# Mutating a nanobody against ribonuclease Z

The site on ribonuclease Z from Enterobacteriaceae posed a mixed chemical problem. Its strands offered backbone groups for hydrogen bonding and nonpolar side chains for packing, but a lysine and several aspartates lay close by. A binder had to cover the nonpolar surface while accommodating both kinds of charge.

Target sequence: MPRGADILVHEAVHVPSVAKLADSIGNGKTLAEAIASHHTTIEDVGKIAREAHVKKLVLSHLVPATVTDDVWQQEAMKNYQGPVIVGHDNMTINVP

Starting nanobody: QVQLVESGGGVVQTGDSLMLSCTVSGHTSSINELGWFRQTPRKQREFVAAISADDGLTIYGNSVKGRFTVSRDNAKNMVYLRMNSLKPEDTAVYFCAVTTNQHYGVDLPSDYDYWGQGTQVTVSS

Folding the sequences together gives this model.
């Protein structure tokens, strides 16, 4: 975990939305648990950013794709008060 | 309030380079992100590139990655878009835009609060 870094780029999963999607295909709890075990929850990403004292959080490779930018930002902000950029697959981010 | 004026558009040939400029004035200390968009007739504005005011982080749409460079000159309150290896598909009206929001997306027109009037770039085959 980087400490004192100016910018943190991190993946995230929104577990409630994964569970909802997984329920629509008939095995939601098991699928959601498998996905969560391979990803960092957005809540934990926020805690990592706060504990590392980063000046900016950049979210990249976000699961699932159905979650809106506002939701990602709101969930991160539960634990992290700095700027949050939500990245998408159609962009390339260059950290200076 | 923030005012934006683009310049540097024109007609060029395929393979040429062009640099667009955006003069930013007003309450510039509140700006958090500066971006470039482009629009062709009958299409929505397409994200091109953005630069963060605080740390200089740059973001590019995949269609321009490796060809375009966004930069800024804080002393002059200028934002630039250097466009290399231009193609006919790059023909568009180019807009600069800024947001003053602390928590922001970067690649949608709705992410930005203030807009310039646009400058035309035309790339001939």
């Amino acid at each position: 975990m980087p400490r004192g870094a100016d910018i943190l780029v991190h993946e995230a999963v929104h577990v409630p939305s994964v569970a909802k999607l997984a329920d629509s295909i008939g095995n939601g709890k098991t699928l959601a648990e498998a996905i969560a075990s391979h990803h960092t929850t957005i809540e934990d990403v926020g805690k990592i950013a706060r504990e590392a004292h980063v000046k900016k959080l950049v979210l990249s490779h976000l699961v699932p794709a159905t979650v809106t930018d506002d939701v990602w930002q709101q969930e991160a902000m539960k634990n992290y008060q700095g700027p949050v950029i939500v990245g998408h697959d159609n962009m390339t981010i260059n950290v200076p | 309030q923030v005012q934006l004026v683009e310049s540097g558009g024109g007609v060029v040939q395929t393979g040429d380079s062009l640099m667009l400029s955006c003069t930013v004035s007003g309450h510039t200390s509140s700006i958090n992100e500066l971006g470039w968009f482009r629009q062709t007739p009958r299409k929505q504005r397409e994200f091109v590139a953005a630069i963060s005011a605080d740390d200089g982080l740059t973001i590019y749409g995949n269609s321009v990655k490796g060809r375009f460079t966004v930069s800024r000159d804080n002393a002059k309150n200028m934002v630039y878009l250097r466009m290399n290896s231009l193609k006919p598909e790059d023909t568009a009206v180019y807009f600069c835009a800024v947001t003053t929001n602390q928590h922001y997306g970067v690649d949608l027109p709705s992410d930005y609060d203030y807009w310039g009037q646009g400058t035309q770039v035309t790339v001939s085959s």

All structures and outcomes described here were predicted by computation, and none was tested experimentally. Residues are numbered sequentially along each chain, not by an antibody scheme. Mutations always refer to the nanobody, and each candidate was built from and compared with the current lead, initially the starting design.

## 1. S52→Q/D54→Y

In CDR2, S52 hydrogen-bonded to target K56, and D54 formed a salt bridge with the same lysine. The variant's predicted engagement with the target remained about steady, so the lead was kept. Q52 preserved the hydrogen bond and packed against target I85, while Y54 found no stable partner. The D54 bridge appeared dispensable here, perhaps because binder D55 still paired with the lysine.

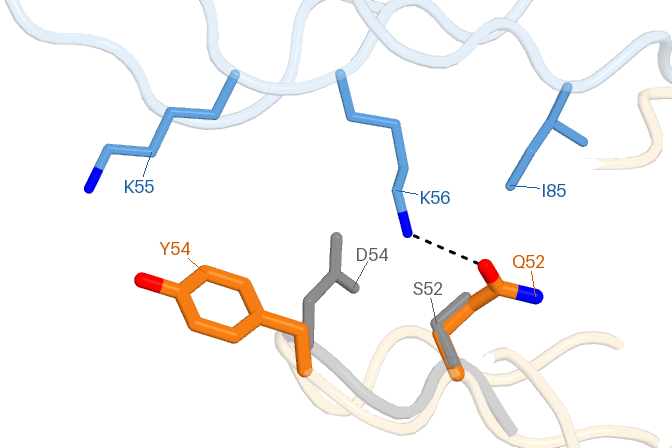
S52→Q/D54→Y near target K55, K56 and I85, with old side chains gray, new ones orange and target residues blue. Throughout, dashed lines are the polar contacts of just the one model drawn; the text counts only contacts that most of the models share.

## 2. L57→I/N101→S

L57 in CDR2 rested against target I7, I93 and P96, while N101 in CDR3 had no lasting contact. Under these mutations, predicted affinity held roughly steady, and neither was adopted. I57 packed against target I7 and V95, and S101 stayed unengaged. Binder Y104 gained a backbone hydrogen bond to target V86, but S52 lost its bond to the lysine, suggesting an even trade.

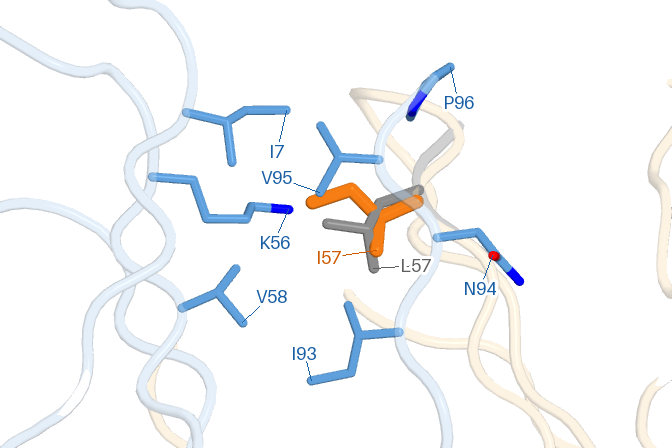
L57→I among target I7, I93, V95 and P96.

## 3. D54→T/G105→M

D54 paired with target K56, and G105 in CDR3 grazed target Q73. Judged against the current lead, the pair conferred diminished predicted binding. No reliable pose emerged. Because candidate 1 had tolerated losing D54, methionine's bulk was the likelier cause, although it was not tested alone.

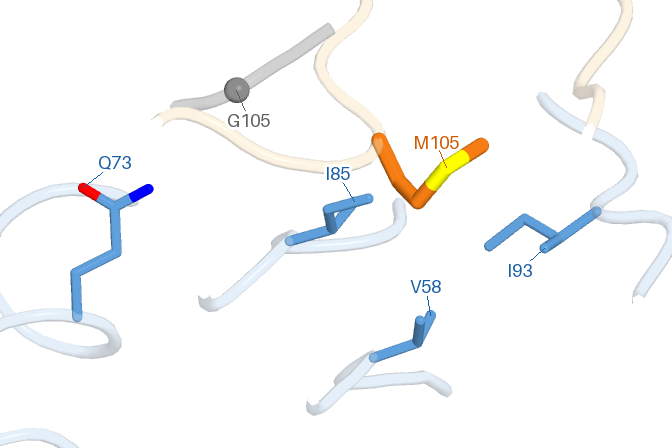
G105→M overlaid on the earlier design's pose, near target Q73 and I85.

## 4. L57→I

This candidate changed only the leucine that lay against target I7, I93 and P96. Modelled engagement persisted essentially unchanged, and the leucine stayed. I57 again contacted target I7 and V95, suggesting that this nonpolar patch accepted either aliphatic shape.

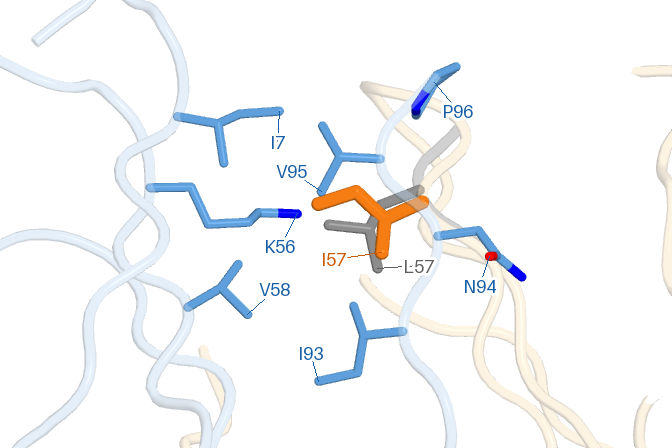
L57→I beside target I7, I93, V95 and P96.

## 5. G56→S/I59→L

In CDR2, G56 brushed target P96, and I59 packed against target M91 and I93. The predicted effect was to reduce binding. The complex could not be modelled with confidence. Leucine's different branching may have fitted poorly against those side chains, but the serine's contribution could not be separated.

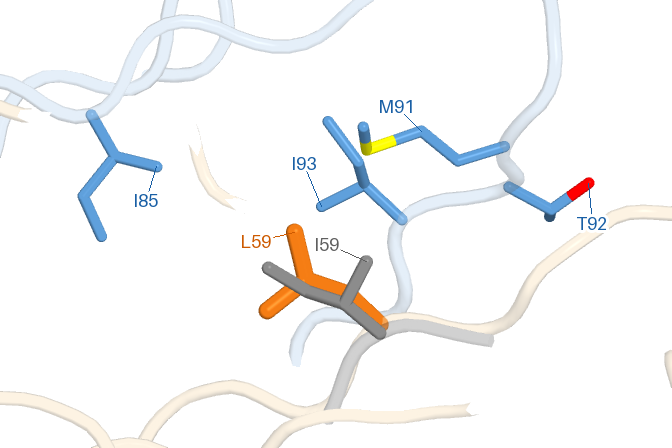
I59→L near target I85, M91 and I93.

## 6. G56→E/H103→V

G56 lay at the edge of target P96, while H103 in CDR3 packed against target M77 and G82. With both replaced, binding was expected to be compromised. No dependable pose was obtained. A short, branched valine might not cover the surface that the histidine ring did, though either mutation could have been responsible.

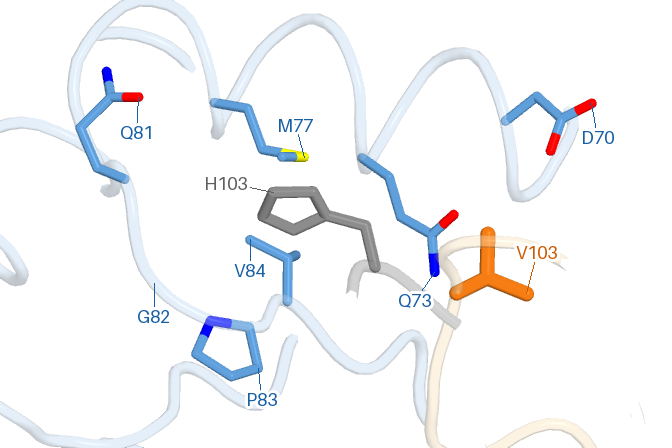
H103→V near target M77, G82, P83 and V84.

## 7. D55→E

D55 packed against target I7 and formed a salt bridge with target K56. The variant's computed engagement stayed about level, leaving the lead in place. E55 kept both interactions, but binder S52 and D54 lost their bonds to the lysine, and CDR3 added contacts with target Q73 and V84. The longer acid apparently redistributed contacts without net benefit.

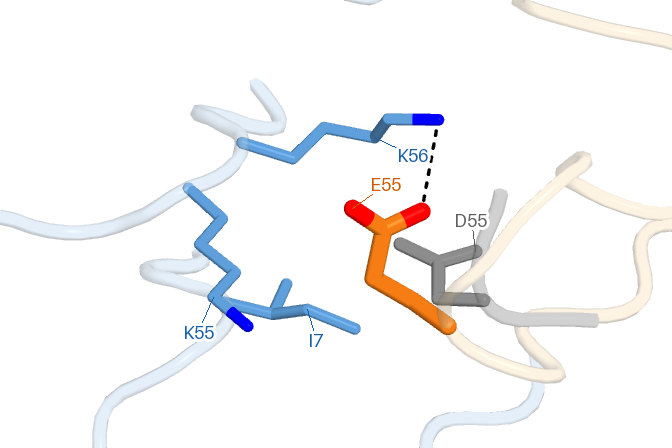
D55→E beside target I7 and K56.

## 8. L57→I/G105→D

L57 contacted target I7, I93 and P96, and G105 lightly touched target Q73. Under this pair, predicted affinity went down. The binder's placement became uncertain. Since L57→I alone had been neutral, the aspartate was implicated, plausibly because it added negative charge near target D69, where binder D107 already sat.

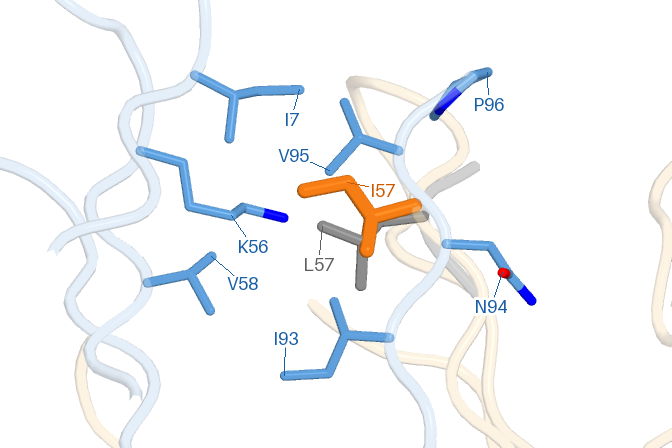
L57→I near target I7, I93, V95 and P96.

## 9. G56→E/H103→E

G56 skimmed target P96, and H103 lay against target M77 and G82. Relative to the current lead, the two glutamates conferred weaker predicted binding. No trustworthy pose resulted. A carboxylate would be a poor match for methionine, but this candidate shared both G56→E and the loss of histidine with candidate 6, so the cause remained ambiguous.

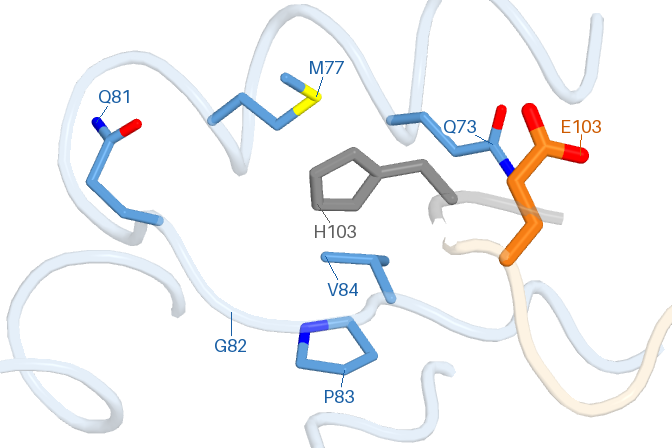
H103→E overlaid on the earlier design's pose, near target M77, G82 and P83.

## 10. G56→N/Y104→R

G56 had marginal contact with target P96, while Y104 in CDR3 hydrogen-bonded to target K56 and packed against target I85. Predicted engagement was essentially unchanged, and the pair was not retained. N56 packed against the proline, whereas R104 only skirted target Q73, V84 and I85. New contacts, including a salt bridge from binder E33 to target K56, may have offset the lost tyrosine. Position 56 evidently did not require glycine.

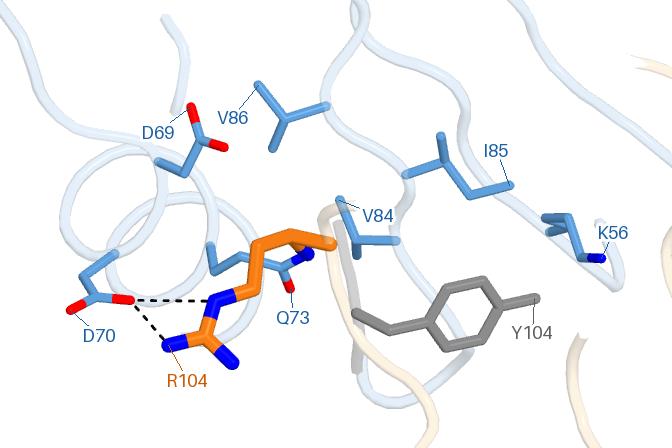
Y104→R near target K56, Q73, V84 and I85.

## 11. D55→E/G56→V

D55 engaged target I7 and K56, and neighbouring G56 just reached target P96. Their combined effect, as modelled, was to reduce binding. The prediction did not settle on a credible pose. D55→E alone had been neutral, which pointed to valine, whose β-branched side chain may have strained the CDR2 turn.

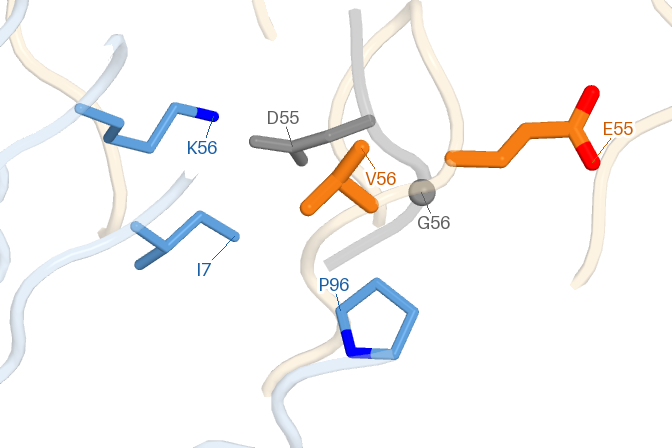
D55→E/G56→V overlaid on the earlier design's pose, near target I7, K56 and P96.

## 12. S52→N/D55→N

S52 and D55 both bonded to target K56, and D55 also touched target I7. With asparagine at both positions, binding would probably be compromised. No pose could be assigned confidently. Asparagine resembles aspartate in shape but lacks its charge, so loss of the salt bridge was a plausible cause, though not an isolated one.

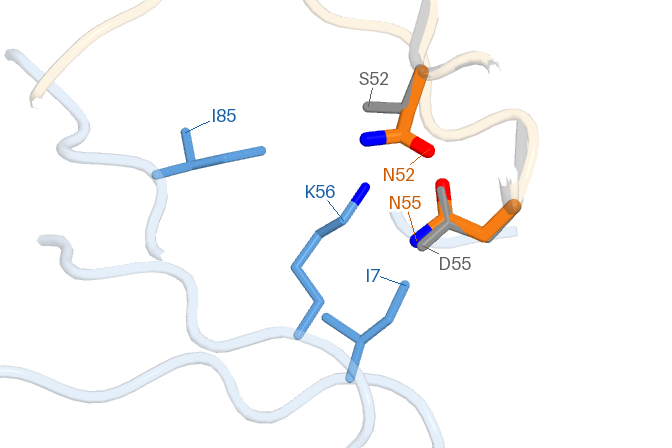
S52→N/D55→N overlaid on the earlier design's pose, near target I7, K56 and I85.

## 13. G105→S/S110→R

In CDR3, G105 grazed target Q73, and S110 had no persistent partner. The variant's predicted engagement intensified greatly, and it became the current lead. S105 packed against and hydrogen-bonded to target D69, and binder H103 gained a hydrogen bond to the backbone of target V84. A small hydroxyl donor plausibly suited a position where candidates bearing methionine or aspartate had fared poorly. R110 made no stable contact, but its charge may have complemented the acidic helix, so credit could not be divided.

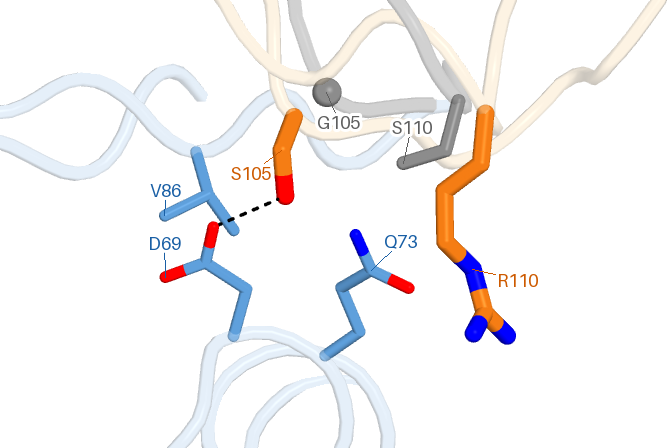
G105→S/S110→R with target D69, Q73 and V86.

## 14. E33→D/L108→R

Neither E33 in CDR1 nor L108 in CDR3 made steady contact with the target. Under these mutations, predicted affinity went up, and both were carried forward. R108 formed a salt bridge with target D70, as R110 now did, and binder Q102 gained a backbone hydrogen bond to target V84. D33 remained unengaged. Charge pairing was the likeliest explanation, although neither mutation was tested alone.

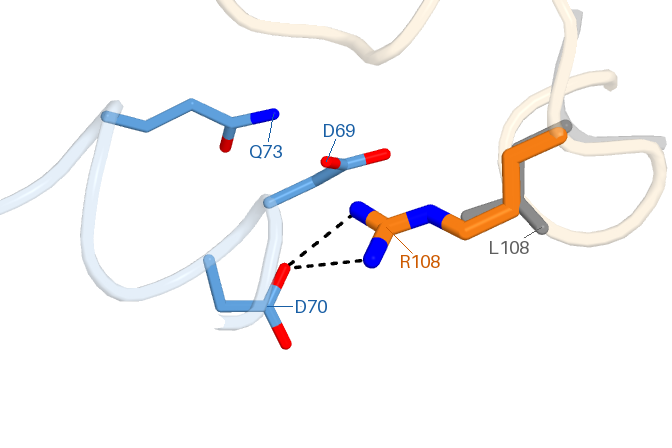
L108→R near target D69, D70 and Q73.

## 15. L57→Y/R108→L

L57 now packed against target I7, V95 and P96, and R108 paired with target D70. Judged against the current lead, this candidate had sharply diminished predicted binding and was dropped. L108 made no lasting contact, while Y57 kept target I7 but exchanged V95 and P96 for K56 and V58. Both the lost salt bridge and the ring's different fit may have contributed.

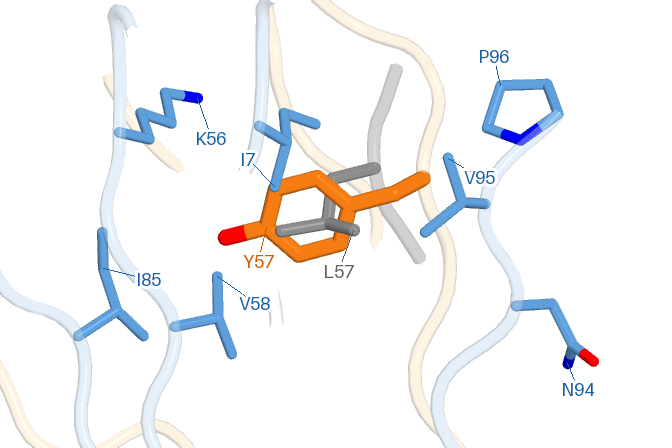
L57→Y among target I7, K56, V58, V95 and P96.

## 16. G56→E

G56 made only glancing contact with target P96. Modelled engagement intensified, and this variant became the current lead. E56 packed against the proline, probably through its methylene groups. Framework residue N62 gained contacts with target D89, M91 and T92, while binder F47 and D107 lost contacts with target M91 and H88, respectively. The result suggested that replacing H103 had harmed candidates 6 and 9, although they were built on an earlier lead.

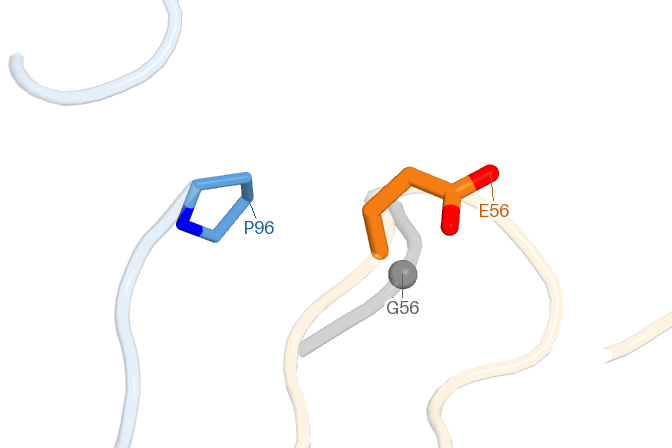
G56→E beside target P96.

## 17. D111→L

D111 in CDR3 only brushed target Q73. The predicted effect of leucine was to reduce binding severely, so the aspartate was kept. L111 found no partner, and so small a direct loss did not explain the outcome. Elsewhere, binder Q102 lost its backbone bond to target V84, H103 left target M77 and P83, and Y104 gained contacts with target D69 and D70. The aspartate may therefore have supported the shape of CDR3.

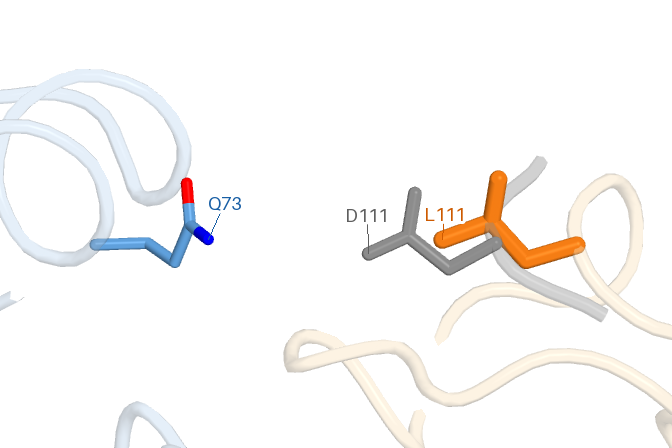
D111→L near target Q73.

## 18. D55→Y

D55 packed against target I7 and paired with target K56. With tyrosine there, binding was expected to be compromised, and the lead stood. Y55 made no stable contact, and binder S52 lost its hydrogen bond to the lysine. Together with candidates 7 and 12, this suggested that position 55 needed an acid.

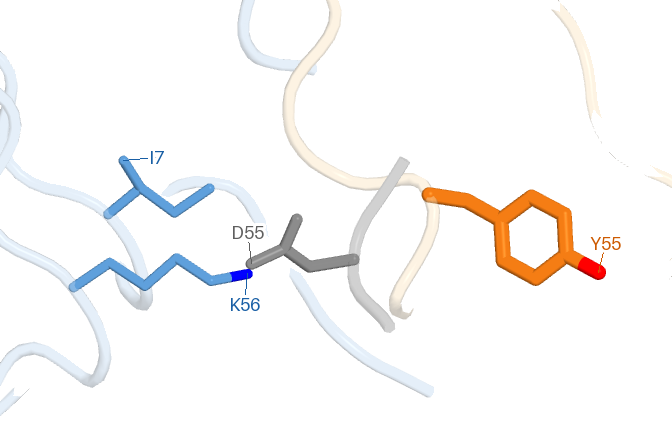
D55→Y near target I7 and K56.

## The best design and what the target favored

Candidate 16 was the best overall, carrying E33→D/G56→E/G105→S/L108→R/S110→R. It was predicted to bind far better than the starting design, with a confidently modelled interface.

Final nanobody: QVQLVESGGGVVQTGDSLMLSCTVSGHTSSINDLGWFRQTPRKQREFVAAISADDELTIYGNSVKGRFTVSRDNAKNMVYLRMNSLKPEDTAVYFCAVTTNQHYSVDRPRDYDYWGQGTQVTVSS

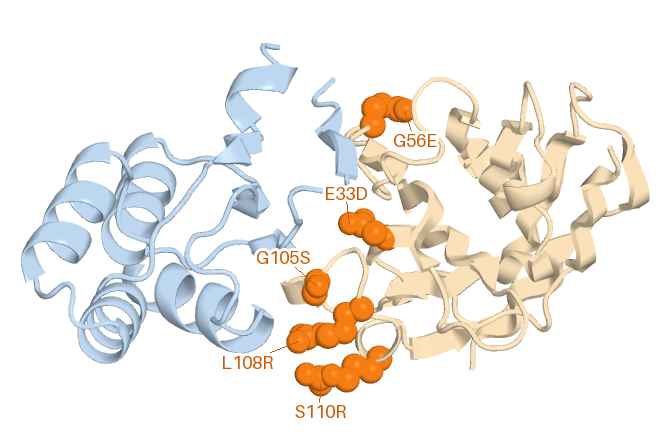
The final complex, with the target pale blue, the binder pale orange and side chains that differ from the start shown as orange spheres.

The predictions favored an interface built on backbone pairing. Binder T58, Y60 and N62 bonded to target N94, T92 and N90, while binder Q102, Y104 and V106 bonded along target V84 and V86. Around these, the modelled preference was for aliphatic packing, from leucine or isoleucine at binder position 57 against target I7 and V95, and from I59 against target M91 and I93. It also extended to keeping H103 against target M77 and P83.

The predictions further favored opposite charges on the two loops. In CDR2, this meant an acid at 55 for target K56, with glutamate at 56 resting on target P96. In CDR3, it meant a small hydrogen-bond donor at 105 for target D69 and arginines at 108 and 110 for target D70.

The clearest changes to avoid were tyrosine at 55 and leucine in place of D111, despite that aspartate's minimal contact. Less certainly, because they came paired with other mutations, the predictions disfavored a bulky or acidic residue at 105, valine at 56, tyrosine at 57, leucine at 59 and the loss of H103 or R108.